# Side-chain replacements in a nanobody against an AraC/XylS-type domain

The target was an AraC/XylS-type helix-turn-helix domain-containing protein from Eubacteriales. The site was mostly helical, with polar and basic side chains beside a hydrophobic patch.

Target sequence: MEYNEKVSCIIDFINENLAGDLSLDALSRQFYTSRYHLLREFKKHAGCTLHQFIQRKRLIAAKEMLRRGGSVSDACNACGFGDYSNFIRAFRLNFGAPPGRYARNMNT

Starting nanobody, numbered sequentially: QVQLVETGGGSVQAGDSLTLSCAASERISNFDALGWYRQVPGKEREPVAALGVLLGGTNYADSVEGRFTISRDNAKNTMYLRMSSLKPEDTAVYYCAASYSTSSPSGYDYWGQGTQVTVSS

This is the structural model for those sequences.
Amino acid sequence: MEYNEKVSCIIDFINENLAGDLSLDALSRQFYTSRYHLLREFKKHAGCTLHQFIQRKRLIAAKEMLRRGGSVSDACNACGFGDYSNFIRAFRLNFGAPPGRYARNMNT
Amino acid sequence: QVQLVETGGGSVQAGDSLTLSCAASERISNFDALGWYRQVPGKEREPVAALGVLLGGTNYADSVEGRFTISRDNAKNTMYLRMSSLKPEDTAVYYCAASYSTSSPSGYDYWGQGTQVTVSS
């Protein structure tokens, strides 16, 4: 399998499994590659780190859940954030308001 | 080891503009968070501006919103703080900051040495 095809499969898997275990160890086992090799080839193909790609997708998904009336707690858990404080901080940093304020503005 | 170095500080008159630069020893596109803080002697450092690298969001302290702009140039590994309509109250040591994640309690793991900005009446 060519590595650009493998990275494309990893990207599809990430997009389909945002709430799941997307740890480096889990992805390395799933795609039969070493951690170092995965990180290197992912960055080469995707143009950003694996961490950044996953976090970006999770934040976008969480914002959409809040737009549709989901609770902050549900958005955090359903999008795979493991730490509520980190979720709030990452959301505020990237969208300009804490998720609770964002959710209120969307549902008023 | 990440190093951040601020330049561009100096003395200016109220109403002037000034742009601070912060050069990073690592690719700034790899960070999750970039920011500027300032400190007046005897007081705690306070946030001035922040940039979320993942999605490009910007955040500003109320006291500087509309006057200051955070930006970056990935090719130069440099972030910027453009300060316009400067006031004497903006006099402080300005620090740039960066972090690979948002899990740090302070929000940033790496800090520059600071650069002095002095605004005279």

All structures were computed, and gains or losses in binding were likewise predicted rather than measured.

Initially, the binder's CDR1 hydrogen-bonded to the target's Lys43, His51 and Gln52. CDR2 covered the patch around target Leu59, Ile60 and Phe95, while CDR3 reached Asn86, Arg89 and Ala90. Each candidate was made from, and compared with, the best design so far, called the parent.

## L55P/S103D

Adding L55P/S103D was predicted to weaken binding greatly, and no reliable pose emerged. The binder's Leu55 had covered the hydrophobic patch and made a backbone hydrogen bond to target Asn94, while Ser103 only grazed the target. Proline's short reach and rigid backbone may have suited the patch poorly.

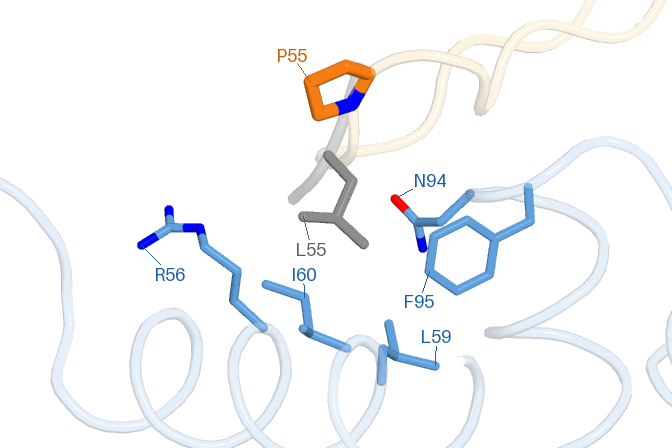
L55P overlaid on the parent's pose near target Leu59, Ile60 and Phe95, with the old side chain gray, the new orange and the target blue. These views use one predicted model apiece and draw its polar contacts as dashes; the discussion ignores those that don't recur across predictions.

## G57D/S103L

Relative to the parent, G57D/S103L made the modelled interaction much weaker, with no dependable placement. Binder Gly57 had only brushed target Leu93 and Asn94. Burying a charge there could have been costly, but the leucine in CDR3 was another suspect.

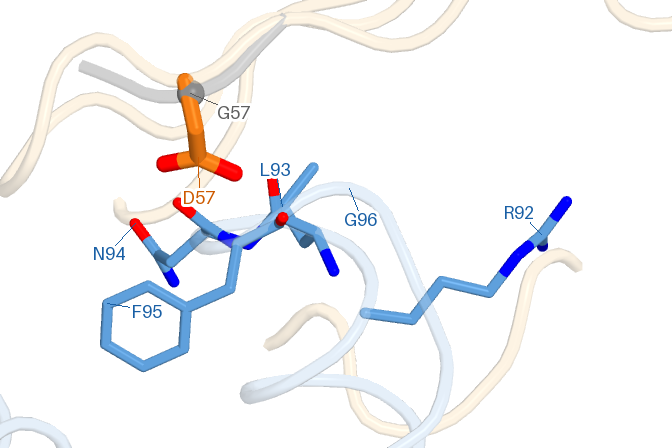
G57D overlaid on the parent's pose, near target Leu93 and Asn94.

## D32Y/L51I

The computed verdict on D32Y/L51I was a large loss, and the pose was uncertain. Binder Asp32 had hydrogen-bonded to target His51, whereas binder Leu51 scarcely met the target. Removing a carboxylate suited to histidine seemed the likelier cause.

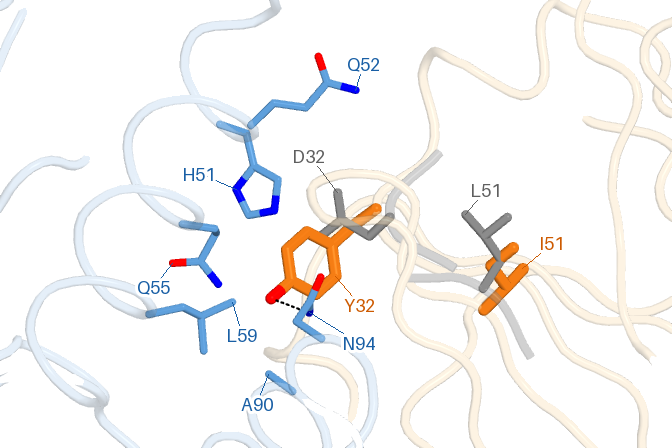
D32Y/L51I near target His51, Gln52 and Asn94.

## T102V/S104P

The T102V/S104P candidate was expected to bind far less strongly than the parent and had no convincing pose. Binder Thr102 had hydrogen-bonded to target Asn86 and, through its backbone, Arg89, while resting on Ala90. Valine kept the shape without the hydroxyl, and proline at the peripheral position 104 may have distorted CDR3.

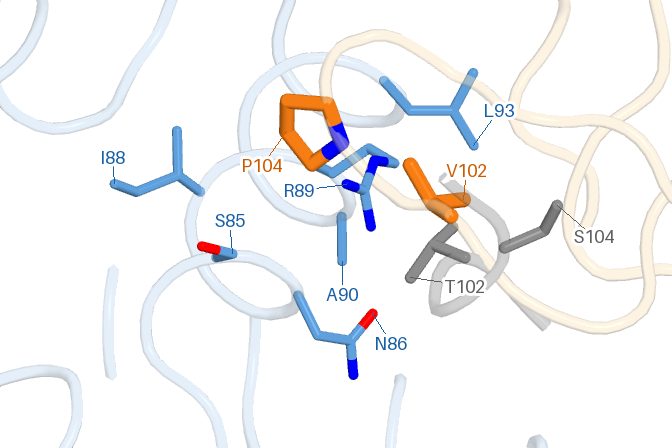
T102V/S104P overlaid on the parent's pose, near target Asn86, Arg89 and Ala90.

## N30S/Y100N

Introducing N30S/Y100N was predicted to loosen binding severely, leaving the placement unresolved. Binder Asn30 had hydrogen-bonded to target Lys43 and Gln52, and Tyr100 had skimmed target His51. Serine could still form hydrogen bonds, so losing the aromatic ring, perhaps a support for the loops, was one possible explanation.

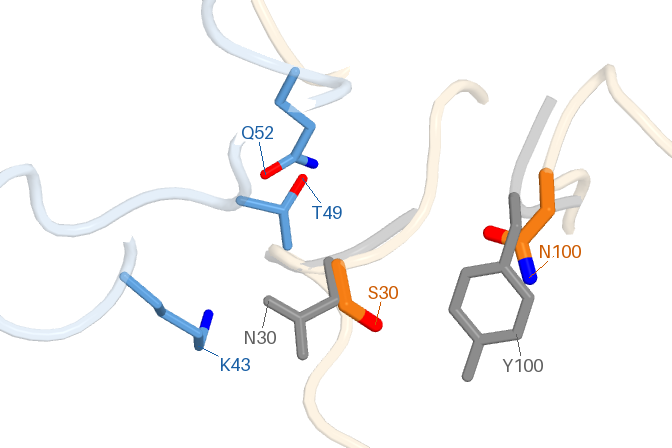
N30S/Y100N overlaid on the parent's pose, near target Lys43 and Gln52.

## V53A/S104I

Compared with the parent, V53A/S104I gave a much weaker computed interaction and no trustworthy pose. Binder Val53 had lain lightly against target Gln52 and Asn94, and Ser104 against Arg89. Such marginal contacts did not explain the loss.

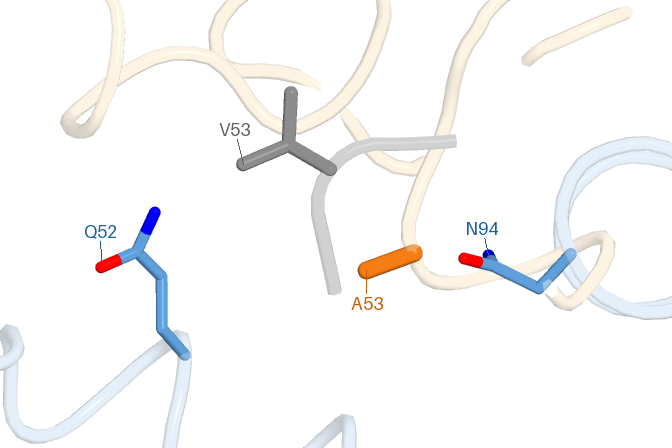
V53A overlaid on the parent's pose, near target Gln52 and Asn94.

## A33S/L54D

For A33S/L54D, predicted binding worsened sharply, without a settled pose. Binder Ala33 was peripheral, but Leu54 had packed against target Gln52 and Gln55, its backbone bonding to Arg56. Aspartate presumably offered less packing surface and was costly to desolvate, even near arginine.

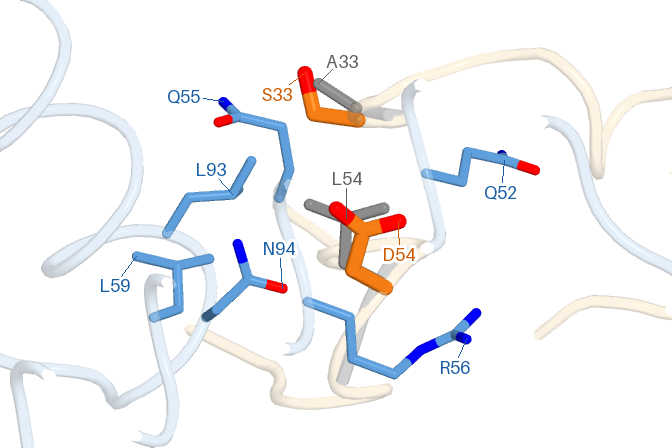
A33S/L54D overlaid on the parent's pose, near target Gln52, Gln55 and Arg56.

## L55F/S103T

The L55F/S103T candidate was predicted to bind much less tightly than the parent. Binder Phe55 covered the same patch as leucine but lacked the backbone bond to target Asn94. Thr103 gained packing and a backbone bond with target Asn86. Meanwhile, binder Leu54 lost its bond to Arg56 and Thr102 its bond to Asn86, losses that apparently outweighed the gains.

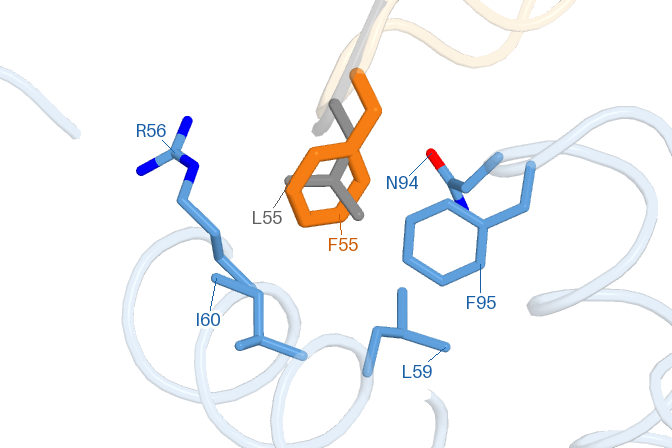
L55F against target Arg56, Leu59, Ile60, Asn94 and Phe95.

## D32S/T102L

Adding D32S/T102L was expected to weaken binding substantially. Binder Ser32 merely grazed target His51, where aspartate had formed a hydrogen bond. Leu102 still rested on target Ala90 but bonded to neither Asn86 nor Arg89. Losing polar anchors in separate loops plausibly accounted for the drop.

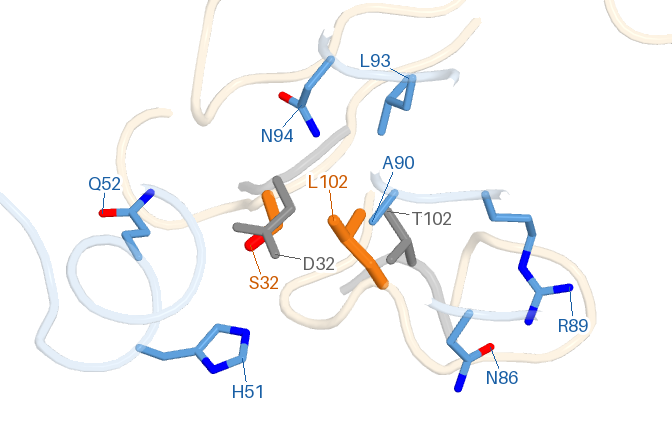
D32S/T102L near target His51, Asn86, Arg89 and Ala90.

## F31Y/S103T

Against the parent, F31Y/S103T made the predicted interaction far weaker and the pose unreliable. Binder Phe31 had bonded to target Gln52 through its backbone, which tyrosine could also do, and Ser103 had made little contact. The contacts left this result unexplained.

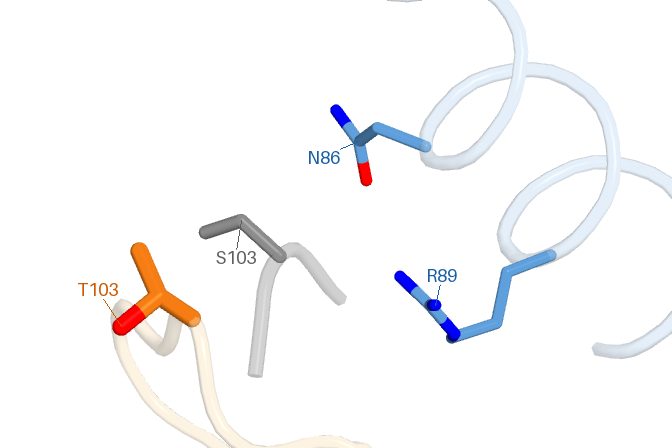
S103T overlaid on the parent's pose, near target Asn86 and Arg89.

## G57T/S104R

The modelled verdict on G57T/S104R was a steep decline, with no credible placement. Both original binder residues had sat at the rim. Arg104 might have been repelled by the target's nearby Arg89, though its effect could not be separated from that of Thr57.

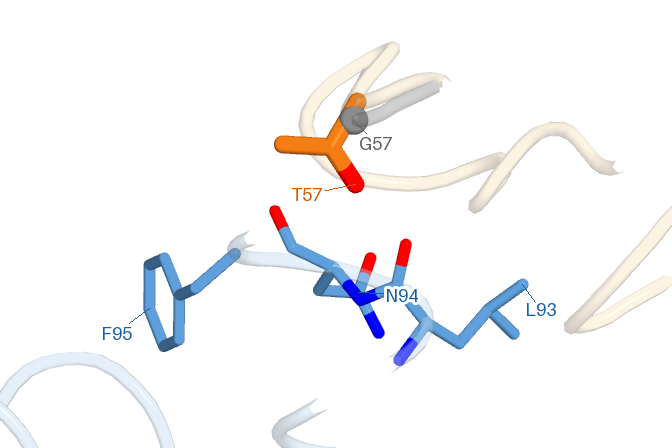
G57T overlaid on the parent's pose, near target Leu93, Asn94 and Phe95.

## T102V/S103P

The T102V/S103P candidate was computed to bind far more weakly than the parent, and its pose was undetermined. Valine again removed the binder hydroxyl suited to target Asn86. Because it again came with a CDR3 proline, lost bonding and altered loop shape remained equally plausible causes.

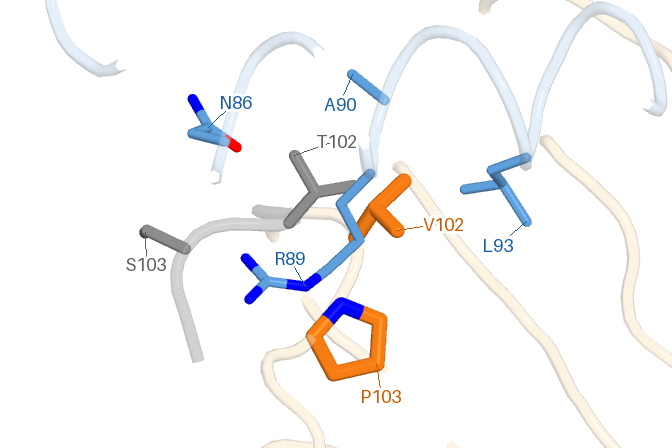
T102V/S103P overlaid on the parent's pose, near target Asn86 and Arg89.

## R27E/N30S

Adding R27E/N30S was predicted to tighten binding. Binder Arg27 had made no lasting contact, whereas Glu27 formed a salt bridge with target Lys43. Ser30 preserved asparagine's bonds to Lys43 and Gln52, and binder Ser103 gained a backbone bond to target Asn86.

Pairing opposite charges was the natural explanation, although neither replacement was tested alone. The result also shifted suspicion for the N30S/Y100N loss toward Y100N. This candidate became the parent.

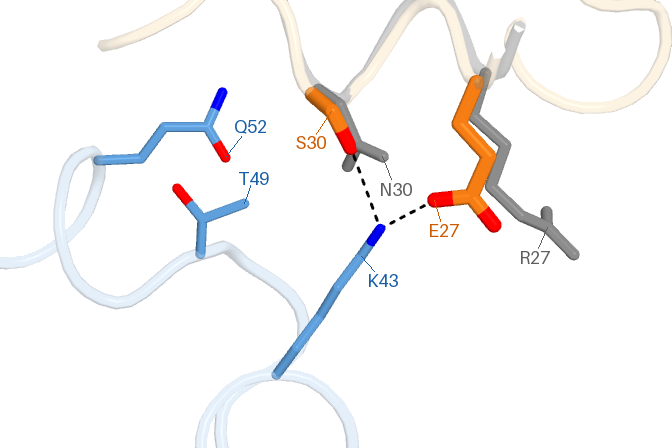
R27E/N30S near target Lys43, Thr49 and Gln52.

## D32G/L51W

Relative to the new parent, D32G/L51W greatly weakened the modelled interaction, and no clear pose emerged. Glycine removed the binder side chain that bonded to target His51. Tryptophan may also have crowded CDR2, where leucine had just reached target Leu93.

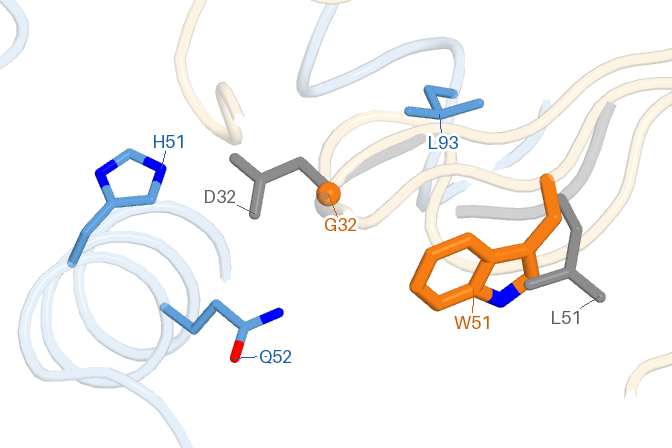
D32G/L51W overlaid on the parent's pose, near target His51, Gln52 and Leu93.

## L51Y/V53R

For L51Y/V53R, computed binding fell heavily, with the placement in doubt. Both original binder residues had touched the target only lightly. Larger side chains may have disturbed CDR2, and arginine added positive charge near the target's Arg56.

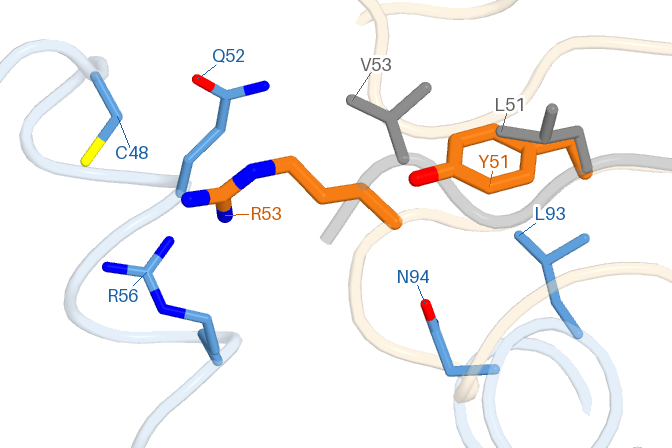
L51Y/V53R overlaid on the parent's pose, near target Gln52, Arg56 and Leu93.

## T102Y/S104D

The T102Y/S104D candidate was expected to bind less strongly than the parent. Binder Tyr102 packed more broadly, reaching target Leu93, kept the backbone bond to Arg89 and hydrogen-bonded to Asn94. However, the bonds from binder positions 102 and 103 to target Asn86 disappeared, and Asp104 formed no salt bridge with Arg89. Extra surface apparently did not compensate.

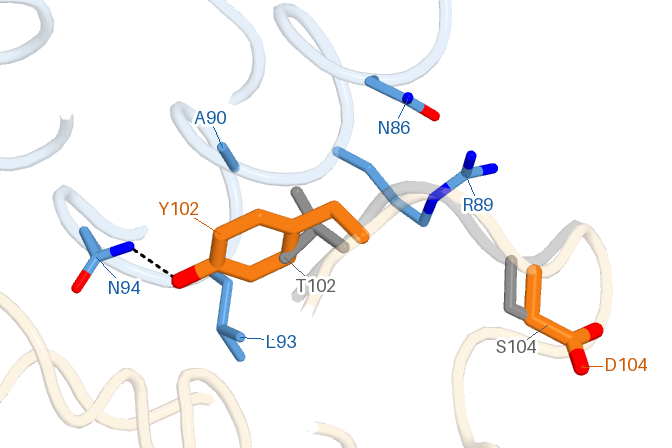
T102Y/S104D near target Asn86, Arg89, Leu93 and Asn94.

## S30F/T102N

Introducing S30F/T102N was predicted to weaken binding drastically and gave no secure pose. Phenylalanine could not reproduce binder Ser30's hydrogen bond to target Lys43. Asparagine remained polar but may have lacked the threonine geometry needed to engage target Asn86 and Ala90 together.

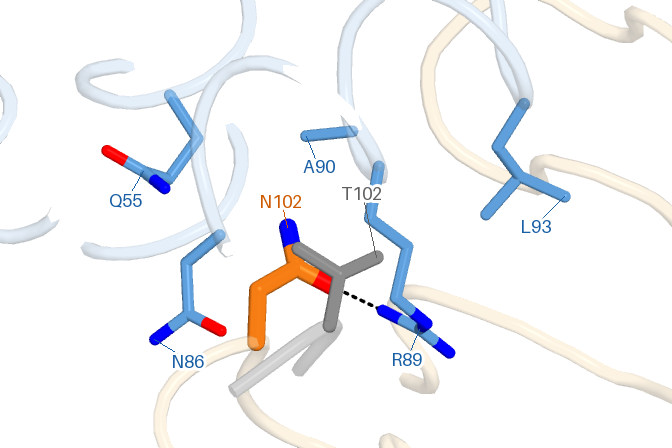
T102N near target Asn86, Arg89 and Ala90.

## F31M/A33P

Compared with the parent, F31M/A33P made the computed interaction much weaker, with no believable placement. Binder Phe31 had bonded to target Gln52 through its backbone, and Ala33 had grazed Leu93. Losing the ring or adding proline could have reshaped CDR1.

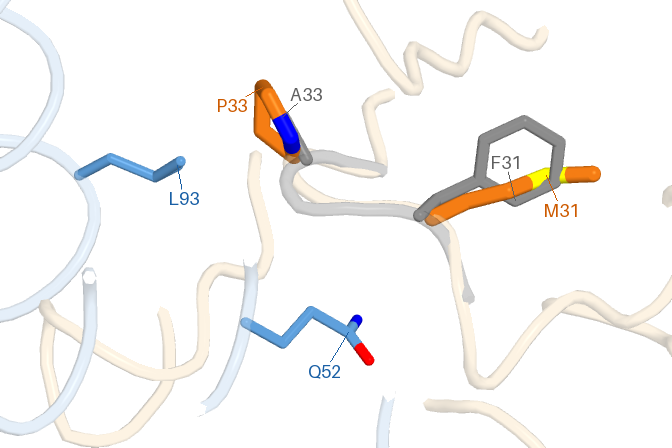
F31M/A33P overlaid on the parent's pose, near target Gln52 and Leu93.

## L55F/G57T

The predicted verdict on L55F/G57T was improved binding. Binder Phe55 again covered the patch without leucine's backbone bond to target Asn94. This time Thr57, unlike glycine, packed against Asn94 and hydrogen-bonded to its backbone. Binder Leu54 also gained packing there, although Ser103 lost its bond to target Asn86.

Each replacement had appeared in a much poorer candidate, with a different partner and parent. Here threonine may have compensated for the bond missing at position 55. The pair was retained.

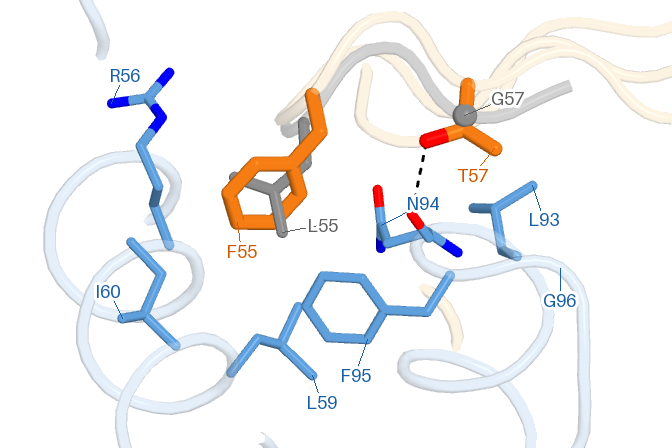
L55F/G57T near target Leu59, Ile60, Asn94 and Phe95.

## What the predictions favored

The best design carried R27E/N30S/L55F/G57T. It had a confidently modelled interface and was predicted to bind far better than the starting nanobody.

Final sequence: QVQLVETGGGSVQAGDSLTLSCAASEEISSFDALGWYRQVPGKEREPVAALGVLFGTTNYADSVEGRFTISRDNAKNTMYLRMSSLKPEDTAVYYCAASYSTSSPSGYDYWGQGTQVTVSS

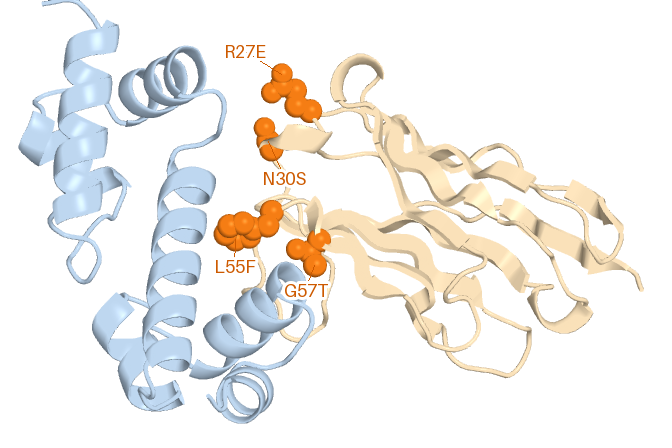
The final complex, with the target pale blue, the binder pale orange and the replaced side chains as orange spheres.

In CDR1, the predictions favored an acid at position 27 and a small polar residue at 30, both facing target Lys43, plus Asp32 for target His51. The backbone of binder residues 29 to 31 held target Gln52.

In CDR2, they favored Leu54 against the target's glutamines and a large hydrophobic side chain at 55 over target Leu59, Ile60 and Phe95. Phenylalanine was favored there when paired with Thr57, which engaged the backbone of target Asn94. Binder Asn59 bonded to the backbone of target Leu93.

In CDR3, they favored Thr102, which combined hydrogen bonding to target Asn86 with packing on Arg89 and Ala90. Every candidate that replaced Thr102 or Asp32 fared worse.

Because replacements came in pairs, the warnings were tentative. The predictions argued against prolines in the loops, aspartate at binder positions 54 or 57, bulky residues at 51, arginine near the target's own arginines, and trading established hydrogen bonds for extra packing.